Side-chain substitutions in a minibinder against SepF

The target is SepF, a cell division protein from Lentzea flaviverrucosa; the sequence used may be a single domain of it. The site lies mainly across two helices that present both nonpolar and charged side chains, and the binder is a helical protein of 94 residues.

Target sequence: MRLDDTAKFQPTAYRDLRSLGETYRDGQPVLLDLTDTSDADAKRFVDVSAGLVFHARGSMDKVSSRVFILTPPLKNPKQRDLG

Starting design: SKKELKENLLFLKYFVMGVLALVAMGEDDRSYEELEEDYDETAEEFGISSKVKKKMRKILMKGLKRLKEEGANPYEVIEDAEDELDAVIEEELN

Backbone model:
Amino acid sequence: MRLDDTAKFQPTAYRDLRSLGETYRDGQPVLLDLTDTSDADAKRFVDVSAGLVFHARGSMDKVSSRVFILTPPLKNPKQRDLG
Amino acid sequence: SKKELKENLLFLKYFVMGVLALVAMGEDDRSYEELEEDYDETAEEFGISSKVKKKMRKILMKGLKRLKEEGANPYEVIEDAEDELDAVIEEELN
Repeated sequence: MRLDDTAKFQPTAYRDLRSLGETYRDGQPVLLDLTDTSDADAKRFVDVSAGLVFHARGSMDKVSSRVFILTPPLKNPKQRDLG
Repeated sequence: SKKELKENLLFLKYFVMGVLALVAMGEDDRSYEELEEDYDETAEEFGISSKVKKKMRKILMKGLKRLKEEGANPYEVIEDAEDELDAVIEEELN
């Protein structure tokens, strides 16, 4: 269970997406919280975040209209290390 | 700075890839016109030159047409777009 390890980001500018990207690339799930973000910025941040996730081969799930979970890719794409 | 330019180009690249991915997954209902306007505003906010803005817009619109009109494989469309976007960024940074 990794709910407490999920990094919450409430970006106010696109430079905040840099820190989000670094956290995500380090393998940490990200909660993208746009509830206090303007409509124009929220749309923009969603589009950029989707590109980041797709580039990394991860996944993006909508929790609510303005809250998303970005899940990093598996470390081993074949998933043979289940123990 | 050159560091800021690279970051802004990468953000615009991710915007284009993200739009294509969302359309491919059926998670986006924006029209061509709405997507083009959103792209133009985003590129201007990132301070992207008119030359790069035009090049990356063509990549976006080509990908959208391949997805919506030609029934192209979504992974192929996105991979081709990424290659083209990377080429634009490399040229601009050199």

All structures and outcomes here are computed predictions, untested by experiment. Each step modifies the best design so far, initially the starting design.

1. Y14F/A21G/L22Y alters the binder's first helix, where Y14 lies against target G51, L52 and H55, A21 against target F54, and L22 against target A50. The combination is likely a setback. No reliable binding arrangement emerges, and the three effects cannot be separated.

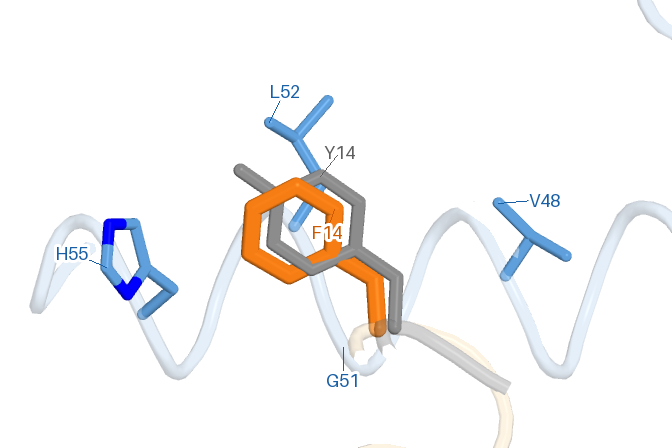
Y14F, overlaid on the earlier pose, with the old side chain gray, the new one orange and target V48, G51, L52 and H55 blue. In every panel, a dashed line is a polar contact in that particular model; the discussion ignores those that don't recur across predictions.

2. E7R reverses the charge of a first-helix glutamate that forms a salt bridge with target R18. Versus the best design so far, it is predicted to bind worse. Its placement is uncertain, but two facing arginines would plausibly turn attraction into repulsion.

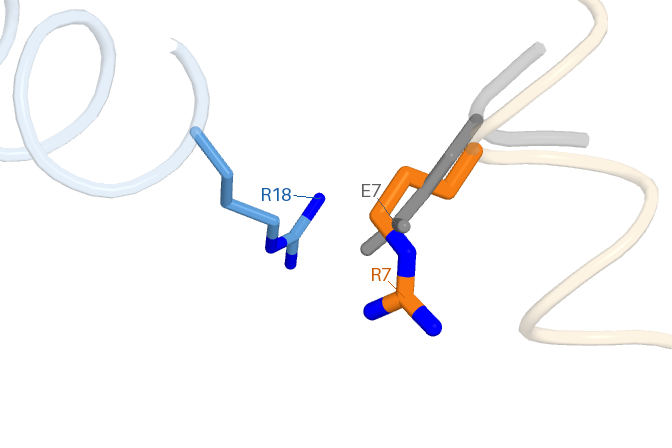
E7R beside target R18.

3. E82N shortens and neutralizes a fourth-helix side chain that hydrogen-bonds to target H55. The predicted affinity holds steady. The asparagine only grazes that histidine, while a new salt bridge from binder E79 to target R57 may compensate. The substitution is not kept.

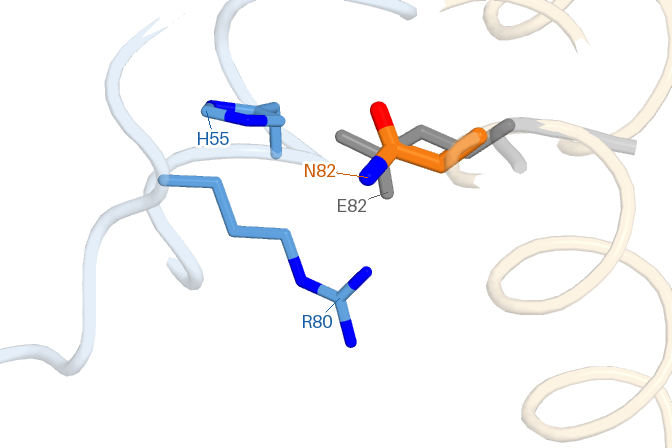
E82N with target H55 and R80.

4. K3M/N8A/Y14D replaces a lysine with no lasting target contact, an asparagine hydrogen-bonded to target Y14, and the binder's own Y14, which covers target G51, L52 and H55. The set is likely a wash and is not retained. Binder A8 loses the hydrogen bond and D14 meets target V48. New packing of binder F11 on target F45, and binder Y75 on target R57, may offset the losses.

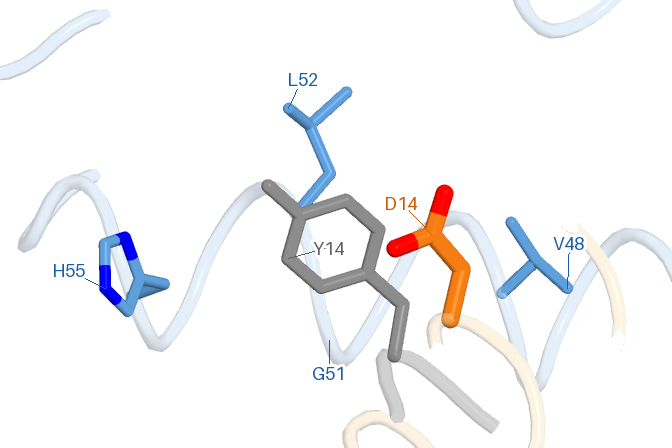
Y14D with target V48, G51, L52 and H55.

5. Y14A/F15L/E45R trims the same binder tyrosine and its neighbour F15, which touches target D47 and V48, and reverses a second-helix charge beside target R44. Against the best design so far, modelled binding is worse. The complex is poorly defined; lost aromatic surface and charge repulsion could both contribute.

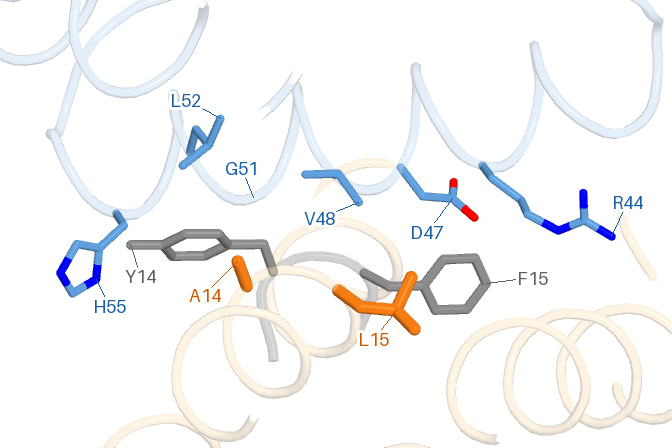
Y14A/F15L with target R44, D47, V48, G51, L52 and H55.

6. F46K replaces a second-helix phenylalanine resting on target Y14. The computed affinity declines. No dependable pose results, perhaps because a charged amine is costly to bury in a nonpolar contact.

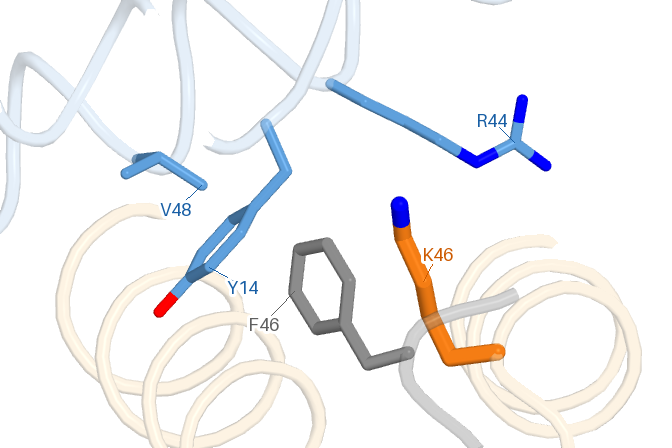
F46K with target Y14, R44 and V48.

7. E7Y/G18K/I78W enlarges three binder residues: E7, paired with target R18; G18, which skims target D47, A50 and G51; and fourth-helix I78, against target F54. This is likely a large setback. The binder cannot be placed with confidence, so the lost salt bridge and crowding by lysine or tryptophan all remain possible causes.

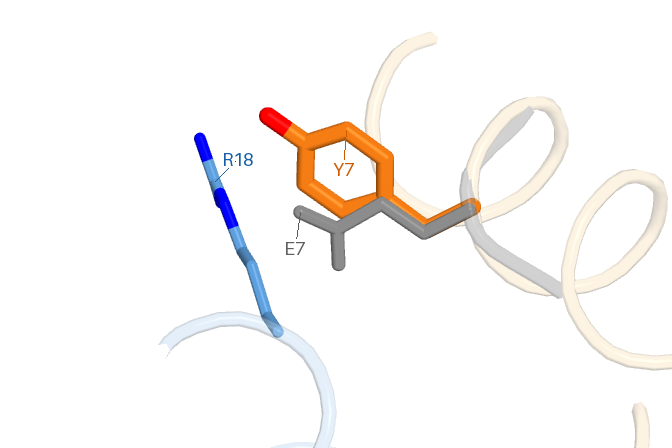
E7Y, overlaid on the earlier pose, beside target R18.

8. Y14R/A21Q/E45D changes the binder's tyrosine over target G51, L52 and H55, its alanine against target F54, and its glutamate beside target R44. Relative to the best design so far, the variant is expected to bind worse. Its geometry is unresolved, though polar replacements may suit the first two packing sites poorly.

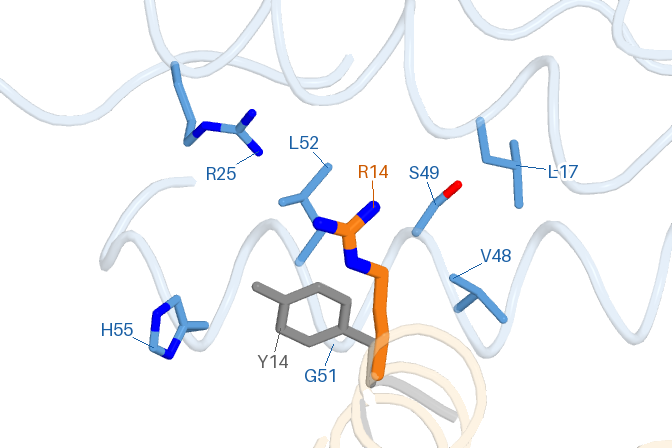
Y14R, overlaid on the earlier pose, with target residues including R25, G51, L52 and H55.

9. F11I exchanges a first-helix ring, lodged against target L17, R18 and V48, for a branched aliphatic group. The modelled affinity is about unchanged, and the substitution is set aside. Isoleucine retains only target V48, suggesting that a smaller nonpolar contact can do comparable work.

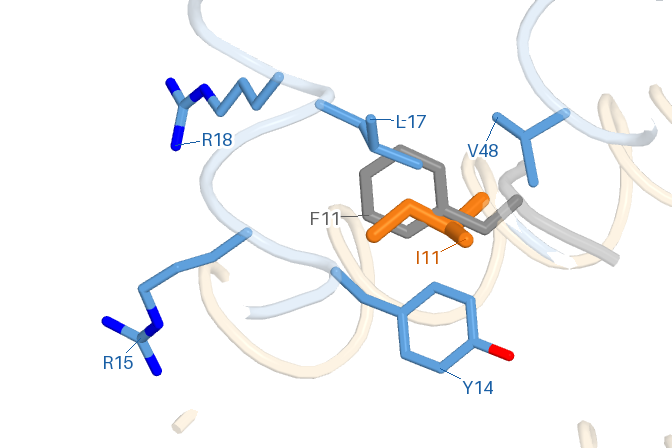
F11I with target Y14, R15, L17, R18 and V48.

10. F11Y adds a hydroxyl to that same ring against target L17, R18 and V48. It is likely an improvement and is carried forward. The tyrosine contacts target Y14 and V48 and hydrogen-bonds to target R25, while binder N8 gains a hydrogen bond to target R18. Combining ring packing with polar bonds probably helps, even though binder E7 now approaches the like-charged target E22.

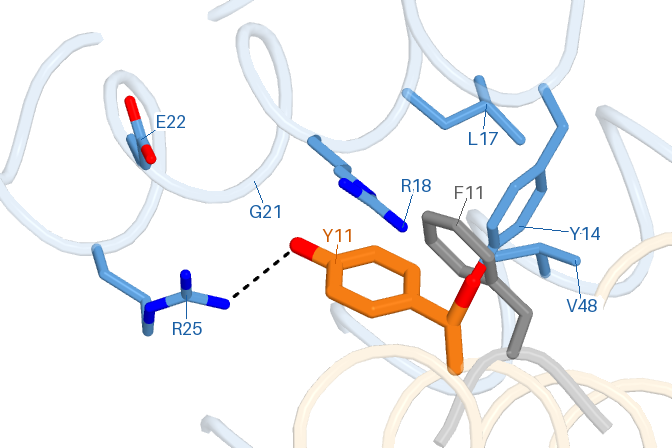
F11Y with target residues including Y14, R18, R25 and V48.

11. T42F puts a ring in place of a second-helix threonine that now only brushes target R44. Versus the best design so far, it is predicted to bind worse. The phenylalanine reaches target Y14 and V48, but binder Y11 loses its contacts with target Y14 and R25. The binder's rings may be competing for limited room.

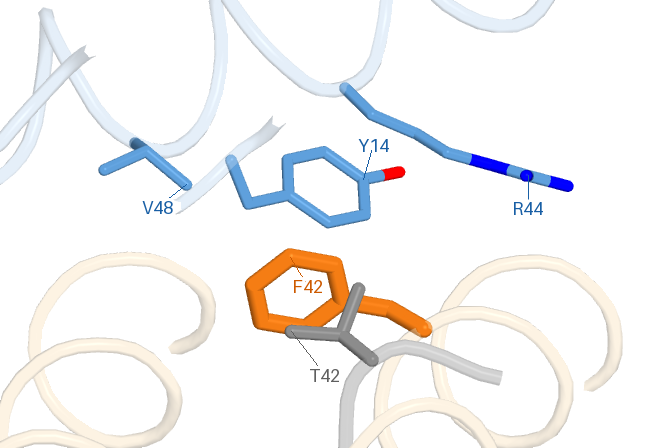
T42F with target Y14, R44 and V48.

12. F15W/A21G/L35F changes binder F15, lying across target R44, D47 and V48; A21, now scarcely touching target F54; and second-helix L35, which has no lasting target contact. The predicted affinity falls sharply. No trustworthy complex emerges. Tryptophan might be too bulky, glycine might loosen the helix, or phenylalanine might disturb the binder's fold.

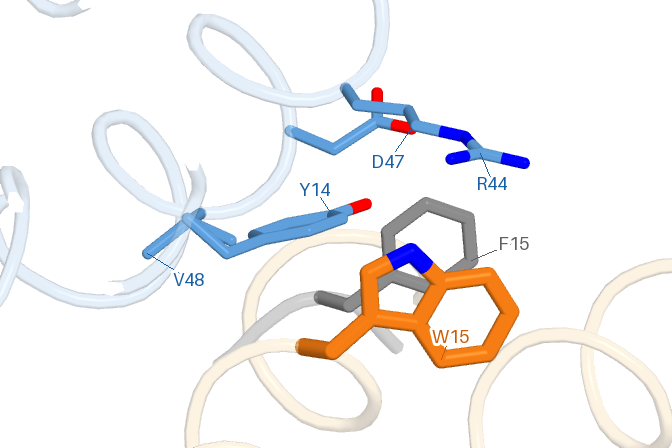
F15W with target Y14, R44, D47 and V48.

13. Y11E/G18A/L22Y replaces the tyrosine engaging target Y14, R25 and V48, and enlarges two first-helix residues facing target D47 and A50. It is likely a major setback. The pose is uncertain, but an acid is a poor substitute for a packing ring, and added bulk could hold the helices apart.

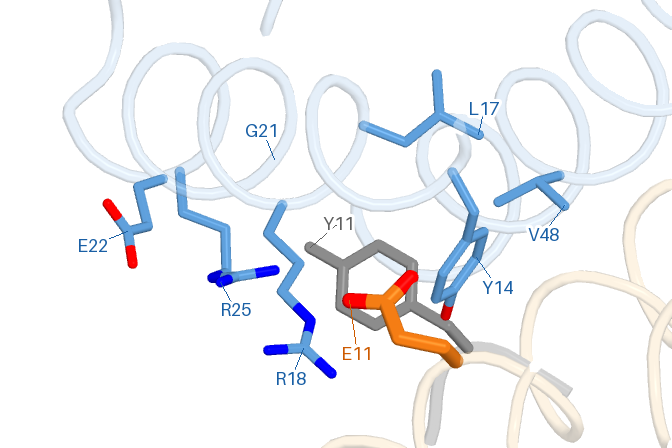
Y11E, overlaid on the earlier pose, with target residues including Y14, E22, R25 and V48.

14. K13M/F46L/V52A changes a first-helix lysine grazing target H55, the phenylalanine on target Y14, and a third-helix valine with no steady partner on the target. Compared with the best design so far, the variant is predicted to bind far better, and all three substitutions are kept. Binder M13 and L46 make much the same contacts as their predecessors, and A52 makes none. Binder Y11 moves its hydrogen bond from target R25 to the backbone of target L17. Leucine may ease crowding while staying nonpolar, unlike lysine, but the contacts do not explain so large a gain or single out one substitution.

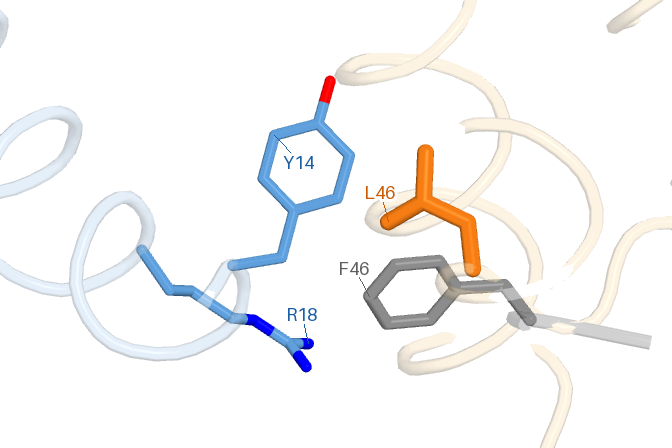
F46L with target Y14 and R18.

15. Y14M puts a flexible chain in place of the binder ring now spanning target V48, G51, L52 and H55. The computed affinity drops steeply. Methionine misses target L52, and binder M17 loses its packing on target H55. The broad ring seems important in this arrangement, although its replacement by aspartate was tolerated in step 4, alongside other substitutions and shifted contacts.

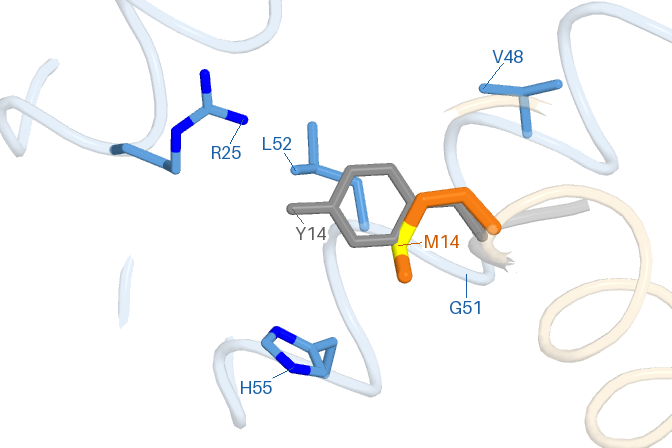
Y14M with target R25, V48, G51, L52 and H55.

16. A21R lengthens a first-helix residue that lightly touches target F54. It is likely a setback. Arginine lies against target F54 and L82 and hydrogen-bonds to the latter's backbone, so the contacts alone do not account for the decline. Immobilizing and partly burying a long, charged side chain may cost more than it returns.

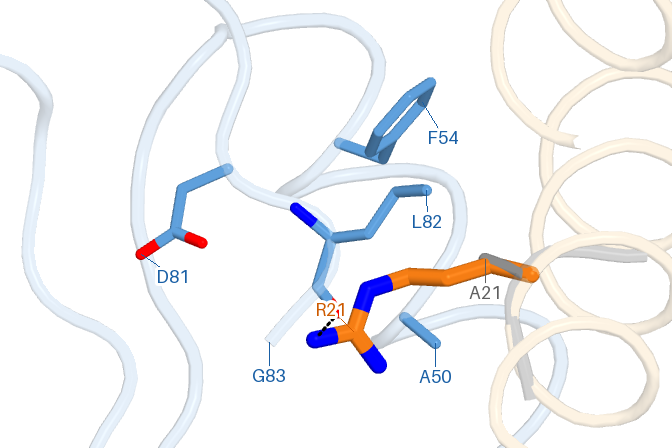
A21R with target A50, F54, D81, L82 and G83.

17. T42F is applied again, in a design whose threonine rests on target Y14. Versus the best design so far, it is expected to bind better, and it is kept. The ring covers target Y14, R44 and V48, and binder E4 gains a salt bridge to target R18. Binder Y11 loses its backbone hydrogen bond but, unlike in step 11, stays against target Y14. The smaller binder L46, one helical turn away, may leave room for the ring, although F46L was never tested alone.

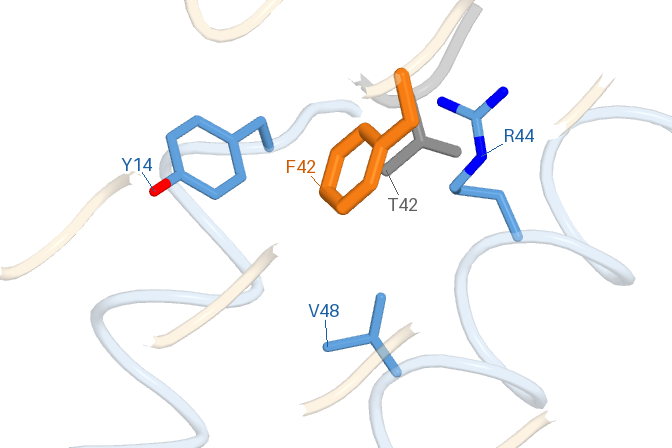
T42F with target Y14, R44 and V48.

The best design overall carries F11Y/K13M/T42F/F46L/V52A and is predicted to bind far better than the start, with a confidently modelled interface.

Final design: SKKELKENLLYLMYFVMGVLALVAMGEDDRSYEELEEDYDEFAEELGISSKAKKKMRKILMKGLKRLKEEGANPYEVIEDAEDELDAVIEEELN

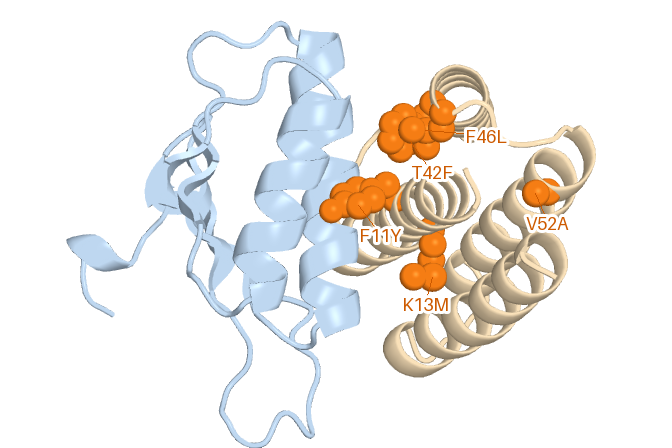
The final complex, with the target pale blue, the binder pale orange and side chains that differ from the start as orange spheres.

For this target, the predictions favor an aromatic face on the binder's first helix: Y11 against target Y14, R18 and V48, binder Y14 across target G51, L52 and H55, and binder F15 against target R44, D47 and V48. On the second helix they favor nonpolar side chains of complementary size around target Y14, with F42 helping in the design that carries L46.

Around this core, the modelled interface pairs opposite charges. Binder E4 and E7 meet target R18, binder E45 meets target R44, binder E79 and E82 meet target R80, and binder R30 meets target D47. Binder M17, Y75 and I78 cover target F54.

The predictions disfavor positive charge at binder positions 7, 21 and 46, methionine at 14, and phenylalanines at both 42 and 46. They also lean against enlarging binder F15, G18 or L22, though that evidence comes only from combined substitutions.